Researcher: The target is a DUF2642 domain-containing protein from Bacillaceae, possibly just one domain of it: MGLLFRSMLRNMQGTNTVITQVFTKCEETNLFGVTVVSVQENFVIFAGAGSGAGSVYYIRIGDILGIEL

The starting design is a 94-residue minibinder: SALNEPIANFAVAEAMKAGSKSLKEGVKILENAADRIRQLVKDNNSKDVLSVELKVDGDTITLRIGFLDDDGKIVFQTIIVVDGRLLVFFTVAN

Here is the predicted structure of the unmutated complex.
């Protein structure tokens, strides 16, 4: 899981690519309309885009199932 | 392997193009992408790309690529294009 998935997210880091949904192991923590701010060793920092601007989310990489673009 | 990351990223990029098109055109784009991946694997004698499968079921296009990861685990990248949506999952084979 980790290396290829982290690499995909790292390619989005610092770009304006909007991820319409981040699917997590706990559905209540799914994210909507976010960009990738920073990819760390064990977690990712996402920021809200559009109506979610100003929000920052810390999600463990191991808790992410996939993304919708 | 040095090819796994470029291939996984290429597949997503082509799927983004396919998702912006009609079903027929999207299928053609992803058929071409799958063929290009298979050719790249062949040209570089890659042992770490284990499968490339494209399936069309109704309005859903699924591209699934099996990789041997650096940890020796089999990882599937599953890309789904349906109703203008593009979903990407990475799963470990059990």
């Amino acid at each position: 899981m980790g290396l290829l998935f982290r690499s995909m997210l790292r390619n989005m880091q610092g770009t304006n690519t909007v991820i319409t949904q981040v699917f997590t192991k706990c559905e209540e923590t799914n994210l909507f309309g976010v960009t990738v701010v920073s990819v760390q060793e064990n977690f990712v920092i996402f920021a809200g885009a559009g109506s979610g601007a100003g929000s920052v989310y810390y999600i463990r990489i191991g808790d992410i199932l996939g993304i919708e673009l | 392997s040095a090819l796994n990351e470029p291939i996984a990223n290429f597949a997503v990029a082509e799927a983004m193009k396919a998702g912006s098109k009609s079903l027929k055109e999207g299928v053609k784009i992803l058929e071409n992408a799958a063929d290009r991946i298979r050719q790249l694997v062949k040209d570089n004698n890659s042992k770490d790309v284990l499968s490339v499968e494209l399936k069309v079921d109704g309005d859903t296009i699924t591209l699934r690529i099996g990789f041997l990861d650096d940890d020796g685990k089999i990882v599937f990248q599953t890309i789904i294009v349906v109703d203008g949506r593009l979903l990407v999952f990475f799963t470990v084979a059990n």

How does it sit?

Modeller: Its fourth strand pairs with the target's C-terminal segment, with backbone hydrogen bonds from binder L86 and V88 to target L69 and I67. Its first helix meets the target's helix at S7 and N11. All structures and effects here come from computed predictions of the interface, not from measurements.

Researcher: Binder D69, on the second strand, only grazes target M1 and L3. What does D69→E do?

Modeller: Predicted affinity rises, making this design the incumbent. E69 lightly brushes target M1, G2, L3 and L4, while binder D70 loses contact with L3. The extra reach may help, though such faint contacts explain little.

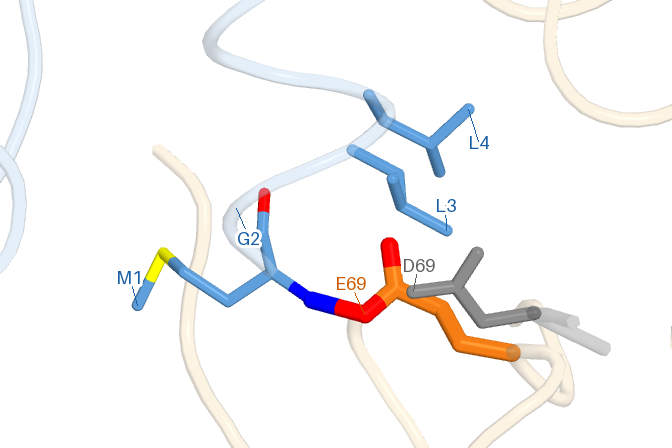
D69→E beside target M1, G2, L3 and L4, with the old side chain gray, the new one orange and target residues blue. Here and below, any dashes link polar atoms that lie close in one sampled model; the discussion ignores those that don't recur across predictions.

Researcher: Binder F90 lies against target M1, L4, F5 and M8, and its backbone bonds to L65. How does F90→L fare?

Modeller: Predicted affinity falls, so F90 stays. Leucine keeps only target L4 and F5. Elsewhere, binder E69 gains packing with target L4, and binder E5 loses its hydrogen bond to target S7. Leucine is probably too small to cover this hydrophobic patch.

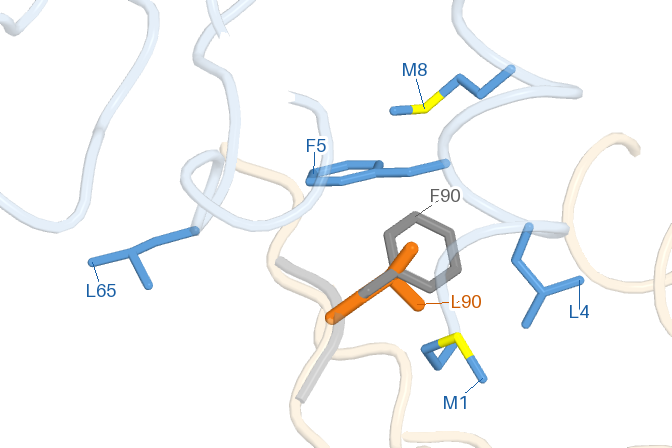
F90→L with target M1, L4, F5, M8 and L65.

Researcher: And L86→Y, where the leucine both bonds to and rests against target L69?

Modeller: It is predicted to be strongly deleterious and is dropped. No reliable arrangement of the complex emerges, so crowding by the larger ring is only a guess.

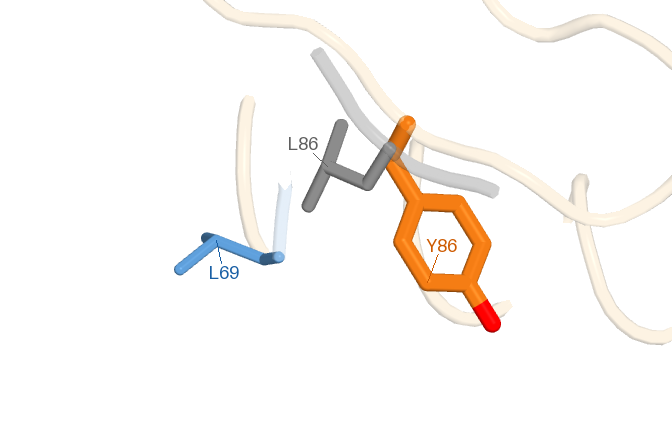
L86→Y beside target L69.

Researcher: What about N4→E/L86→Q? Binder N4 skims target L4, and L86 holds target L69.

Modeller: The pair is expected to reduce affinity, and neither is kept. Both positions retain their contacts, and binder V12 gains one with target M8. That leaves the decline unexplained, and either change could be responsible.

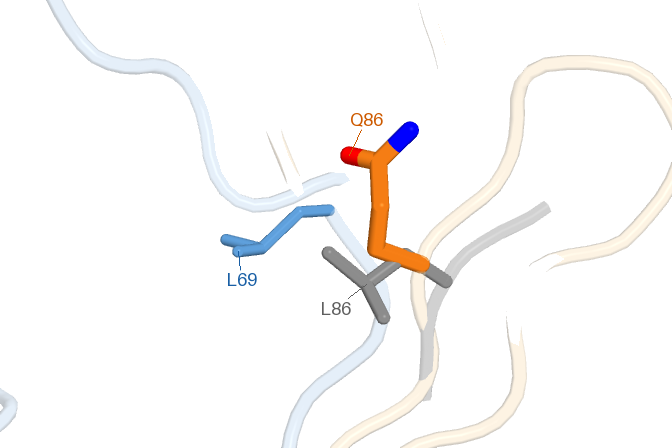
L86→Q beside target L69.

Researcher: Binder F89 covers target F23, L65 and G66. What happens with F89→L?

Modeller: Predicted affinity falls sharply, and the incumbent stands. The binder can no longer be placed with confidence. This surface may need a broad aromatic ring against target F23.

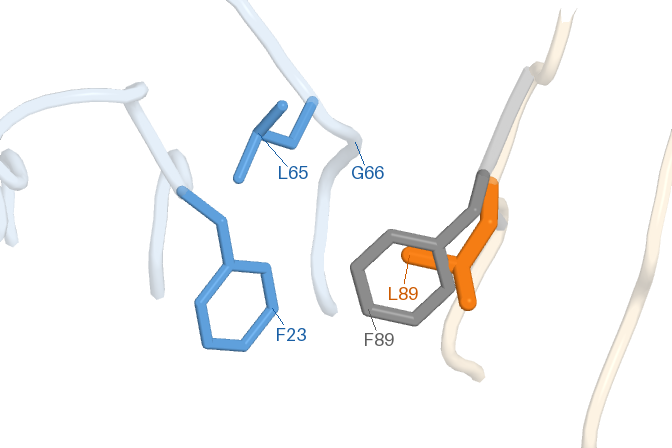
F89→L with target F23, L65 and G66.

Researcher: Binder R85 leans on target E68 and forms a salt bridge with it. What of R85→A?

Modeller: Predicted affinity decreases, so arginine remains. Alanine still touches target E68 but cannot pair with its charge, which is the likely cost.

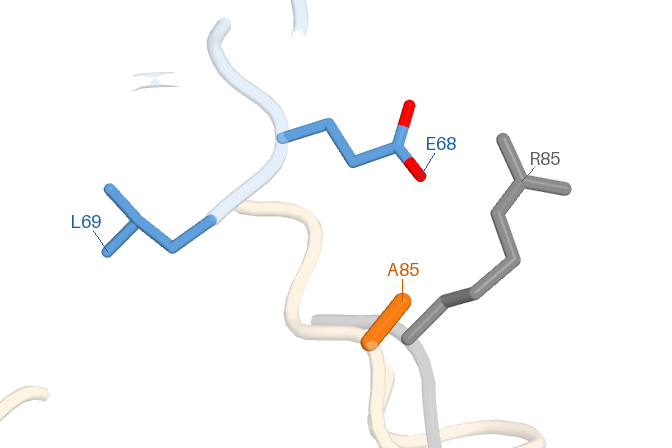
R85→A near target E68 and L69.

Researcher: And R85→K/L86→Y, at the residues contacting target E68 and L69?

Modeller: This design is expected to reduce affinity greatly and is set aside, with no dependable placement on the target. Tyrosine alone does much the same, so lysine's own effect is unknown.

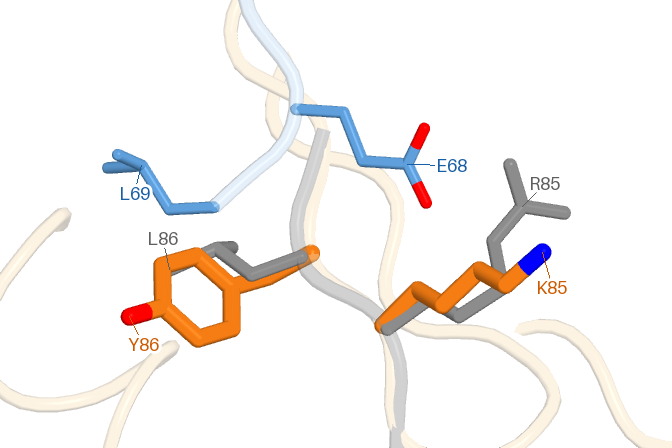
R85→K/L86→Y near target E68 and L69.

Researcher: How about E69→H/T91→M? Binder E69 brushes the target's N-terminus, and T91 has no consistent partner.

Modeller: Predicted affinity decreases steeply, and both changes are discarded. The modelled complex is too uncertain to read, and their effects cannot be separated.

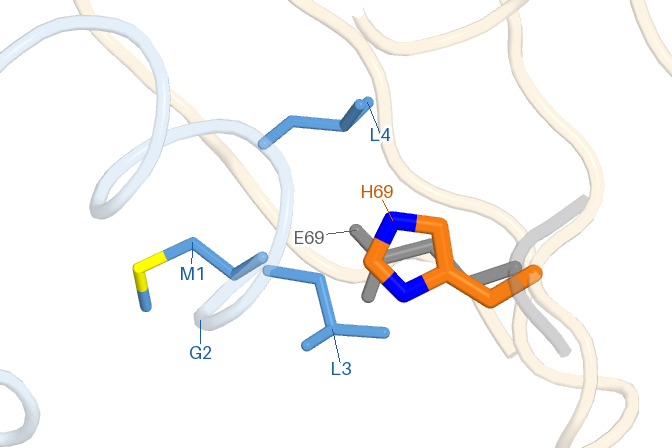
E69→H with target M1, G2, L3 and L4.

Researcher: Binder V88 touches target M8 and pairs backbones with I67. What does V88→K give?

Modeller: A large fall in predicted affinity, so valine stays. There is no trustworthy pose to inspect, but lysine plausibly pushes a charge into hydrophobic surroundings, where shedding its water is costly.

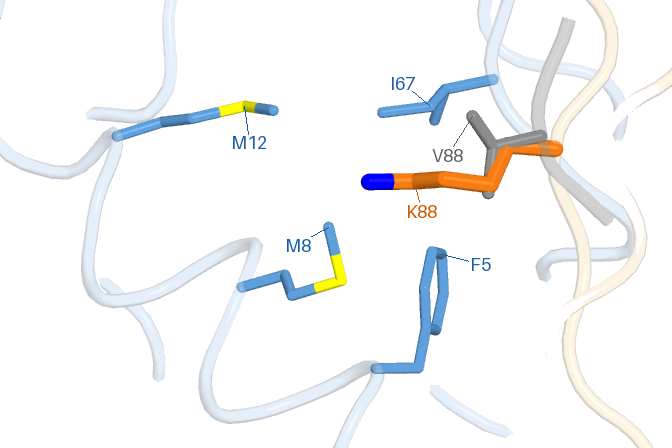
V88→K among target F5, M8, M12 and I67.

Researcher: On the second strand, binder F67 rests against target L4. What about F67→L?

Modeller: It is predicted to be deleterious and is not kept. Leucine still reaches target L4, so the contacts give no clear cause. Perhaps the ring fills the space better.

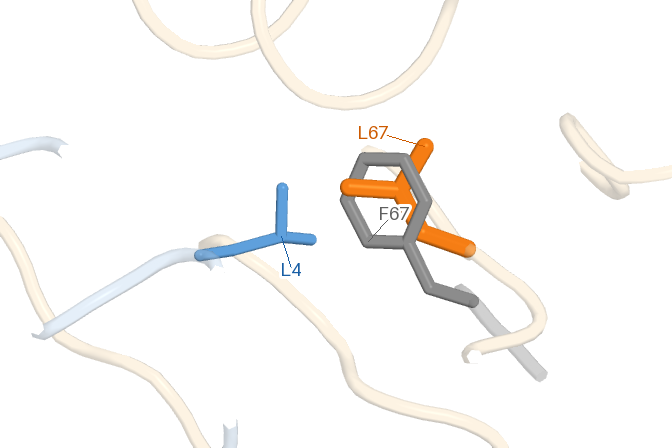
F67→L beside target L4.

Researcher: Back on the fourth strand, binder L87 meets target F23 and E68. And L87→F?

Modeller: Predicted affinity increases, and F87 joins E69 in the incumbent. Its partners are unchanged, but an aromatic ring may fit more fully against target F23.

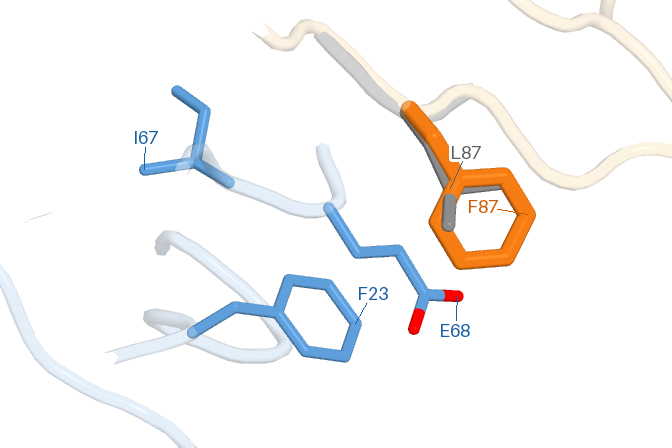
L87→F with target F23, I67 and E68.

Researcher: What does L86→V do, given the leucine's packing and backbone bond with target L69?

Modeller: It is expected to enhance affinity and is carried forward. Valine keeps the bond but loses the packing here, while binder N4 and E69 settle against target L4 and L3 respectively. A compact, beta-branched residue may suit this strand, which would also fit the tyrosine and glutamine designs.

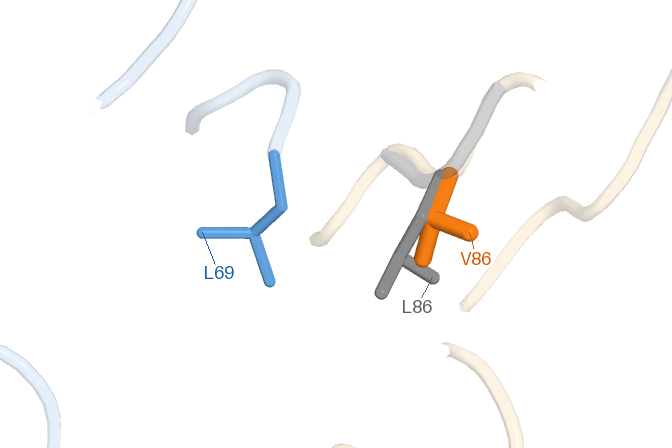
L86→V beside target L69.

Researcher: Binder V92, further along that strand, hardly reaches target M1. How does V92→E compare?

Modeller: It is predicted to be neutral, so the incumbent keeps valine. Glutamate's contact with target M1 is just as faint, which probably explains why little changes.

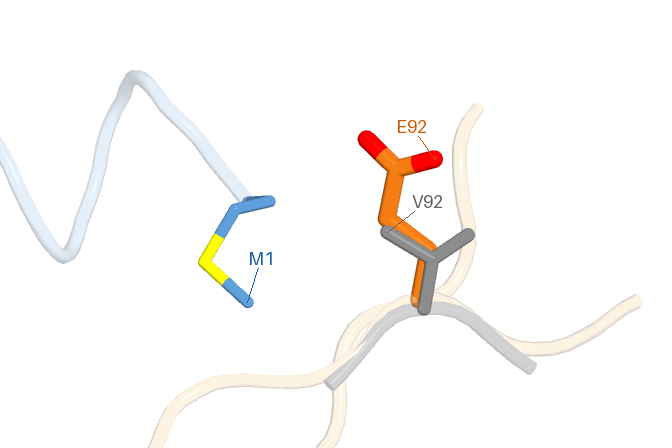
V92→E near target M1.

Researcher: In the incumbent, binder E69 touches target G2 and L3 and hydrogen-bonds to the backbone of L3 and L4. What follows from E69→R?

Modeller: Predicted affinity falls a long way, and glutamate stays. Arginine merely grazes target M1. The binder's helix contacts also shift: E5 replaces N4 against target L4, and N9 replaces E5 in bonding to target S7. The start of a helix exposes backbone NH groups, which likely welcome a carboxylate but not arginine's positive charge.

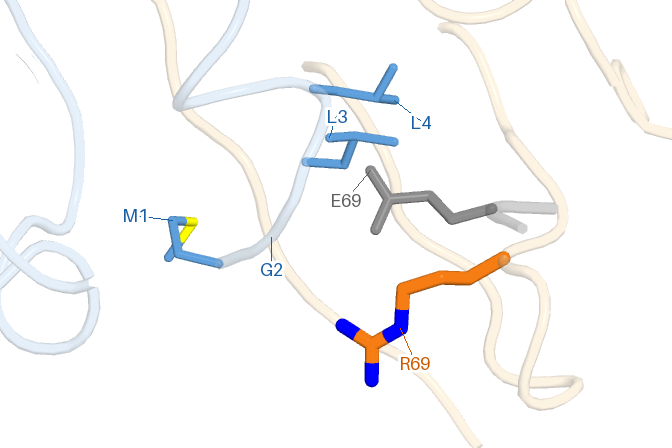
E69→R with target M1, G2, L3 and L4.

Researcher: What about A8→V/V92→E? Binder A8, in the first helix, sits against target L4, and V92 skims target M1.

Modeller: Together they are predicted to be beneficial, and both enter the incumbent. V8 spans target L4 and M8, and E92 hydrogen-bonds to the backbone of target M1. Binder N9, V12 and E69 gain packing with target N11, M8 and L4 respectively, although E5's bond to target S7 and E69's contact with target G2 go. Since V92→E alone is neutral, valine's added hydrophobic bulk probably matters, but the two may cooperate.

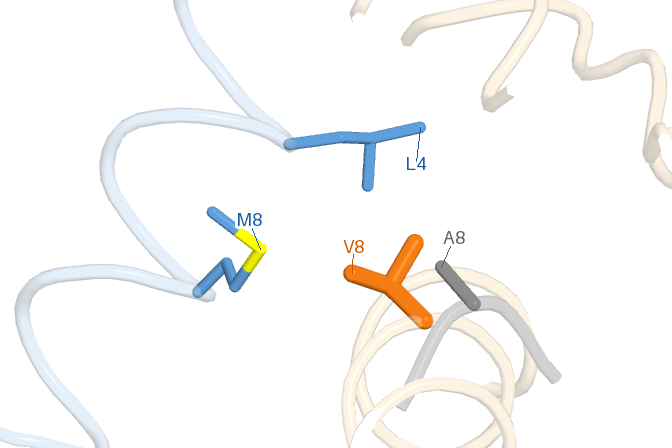
A8→V with target L4 and M8.

Researcher: Binder P6, in the same helix, makes no lasting contact with the target. And P6→Y?

Modeller: Predicted affinity is essentially unchanged, and proline remains. Tyrosine finds no steady partner either, suggesting that this position lies outside the interface.

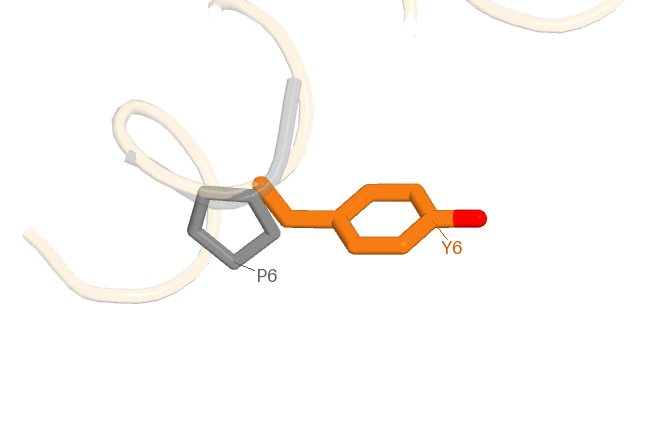
P6→Y, with no target residue near enough to draw.

Researcher: What does R85→S do at the salt bridge with target E68?

Modeller: It is expected to reduce affinity, so R85 is retained. Serine touches and hydrogen-bonds to target E68, but binder F90 loses its backbone bond to target L65. As with alanine, the missing positive charge seems the likely reason.

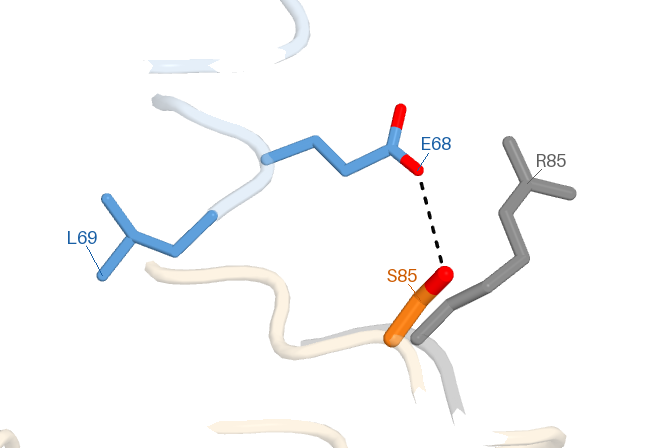
R85→S near target E68 and L69.

Researcher: Which design ranks highest overall?

Modeller: The one carrying A8→V/D69→E/L86→V/L87→F/V92→E. Its interface is confidently modelled, and its predicted affinity is far above the start's. Its sequence is: SALNEPIVNFAVAEAMKAGSKSLKEGVKILENAADRIRQLVKDNNSKDVLSVELKVDGDTITLRIGFLEDDGKIVFQTIIVVDGRVFVFFTEAN

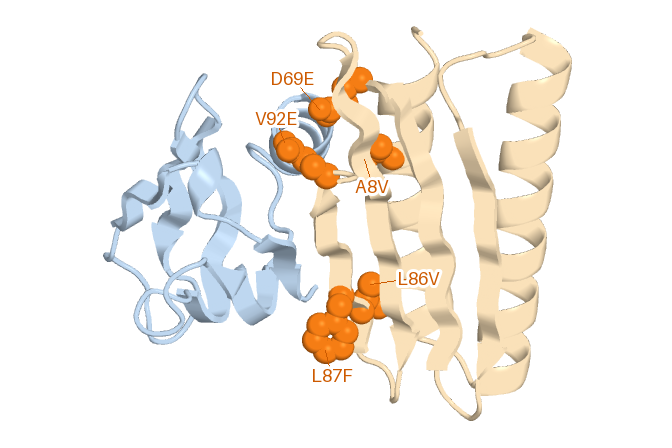
The whole final complex, with the target pale blue, the binder pale orange and side chains that differ from the start as orange spheres.

Researcher: So what does this target want from a binder?

Modeller: The predictions favor a strand whose backbone pairs with target L69, I67 and L65 through binder positions 86, 88 and 90. They prefer compact hydrophobic residues at 86 and 88, and phenylalanine over leucine at 87 and 89, around target F23, and at 90 and 67, against the target's helix. Valine at binder position 8, in the company of E92, adds cover over target L4 and M8.

At the edges, they favor arginine at binder position 85, opposite target E68, and glutamate at binder position 69, where the target's helix begins. They argue against tyrosine at 86, lysine at 88, arginine at 69, small neutral residues at 85, and trading the interface rings for leucine.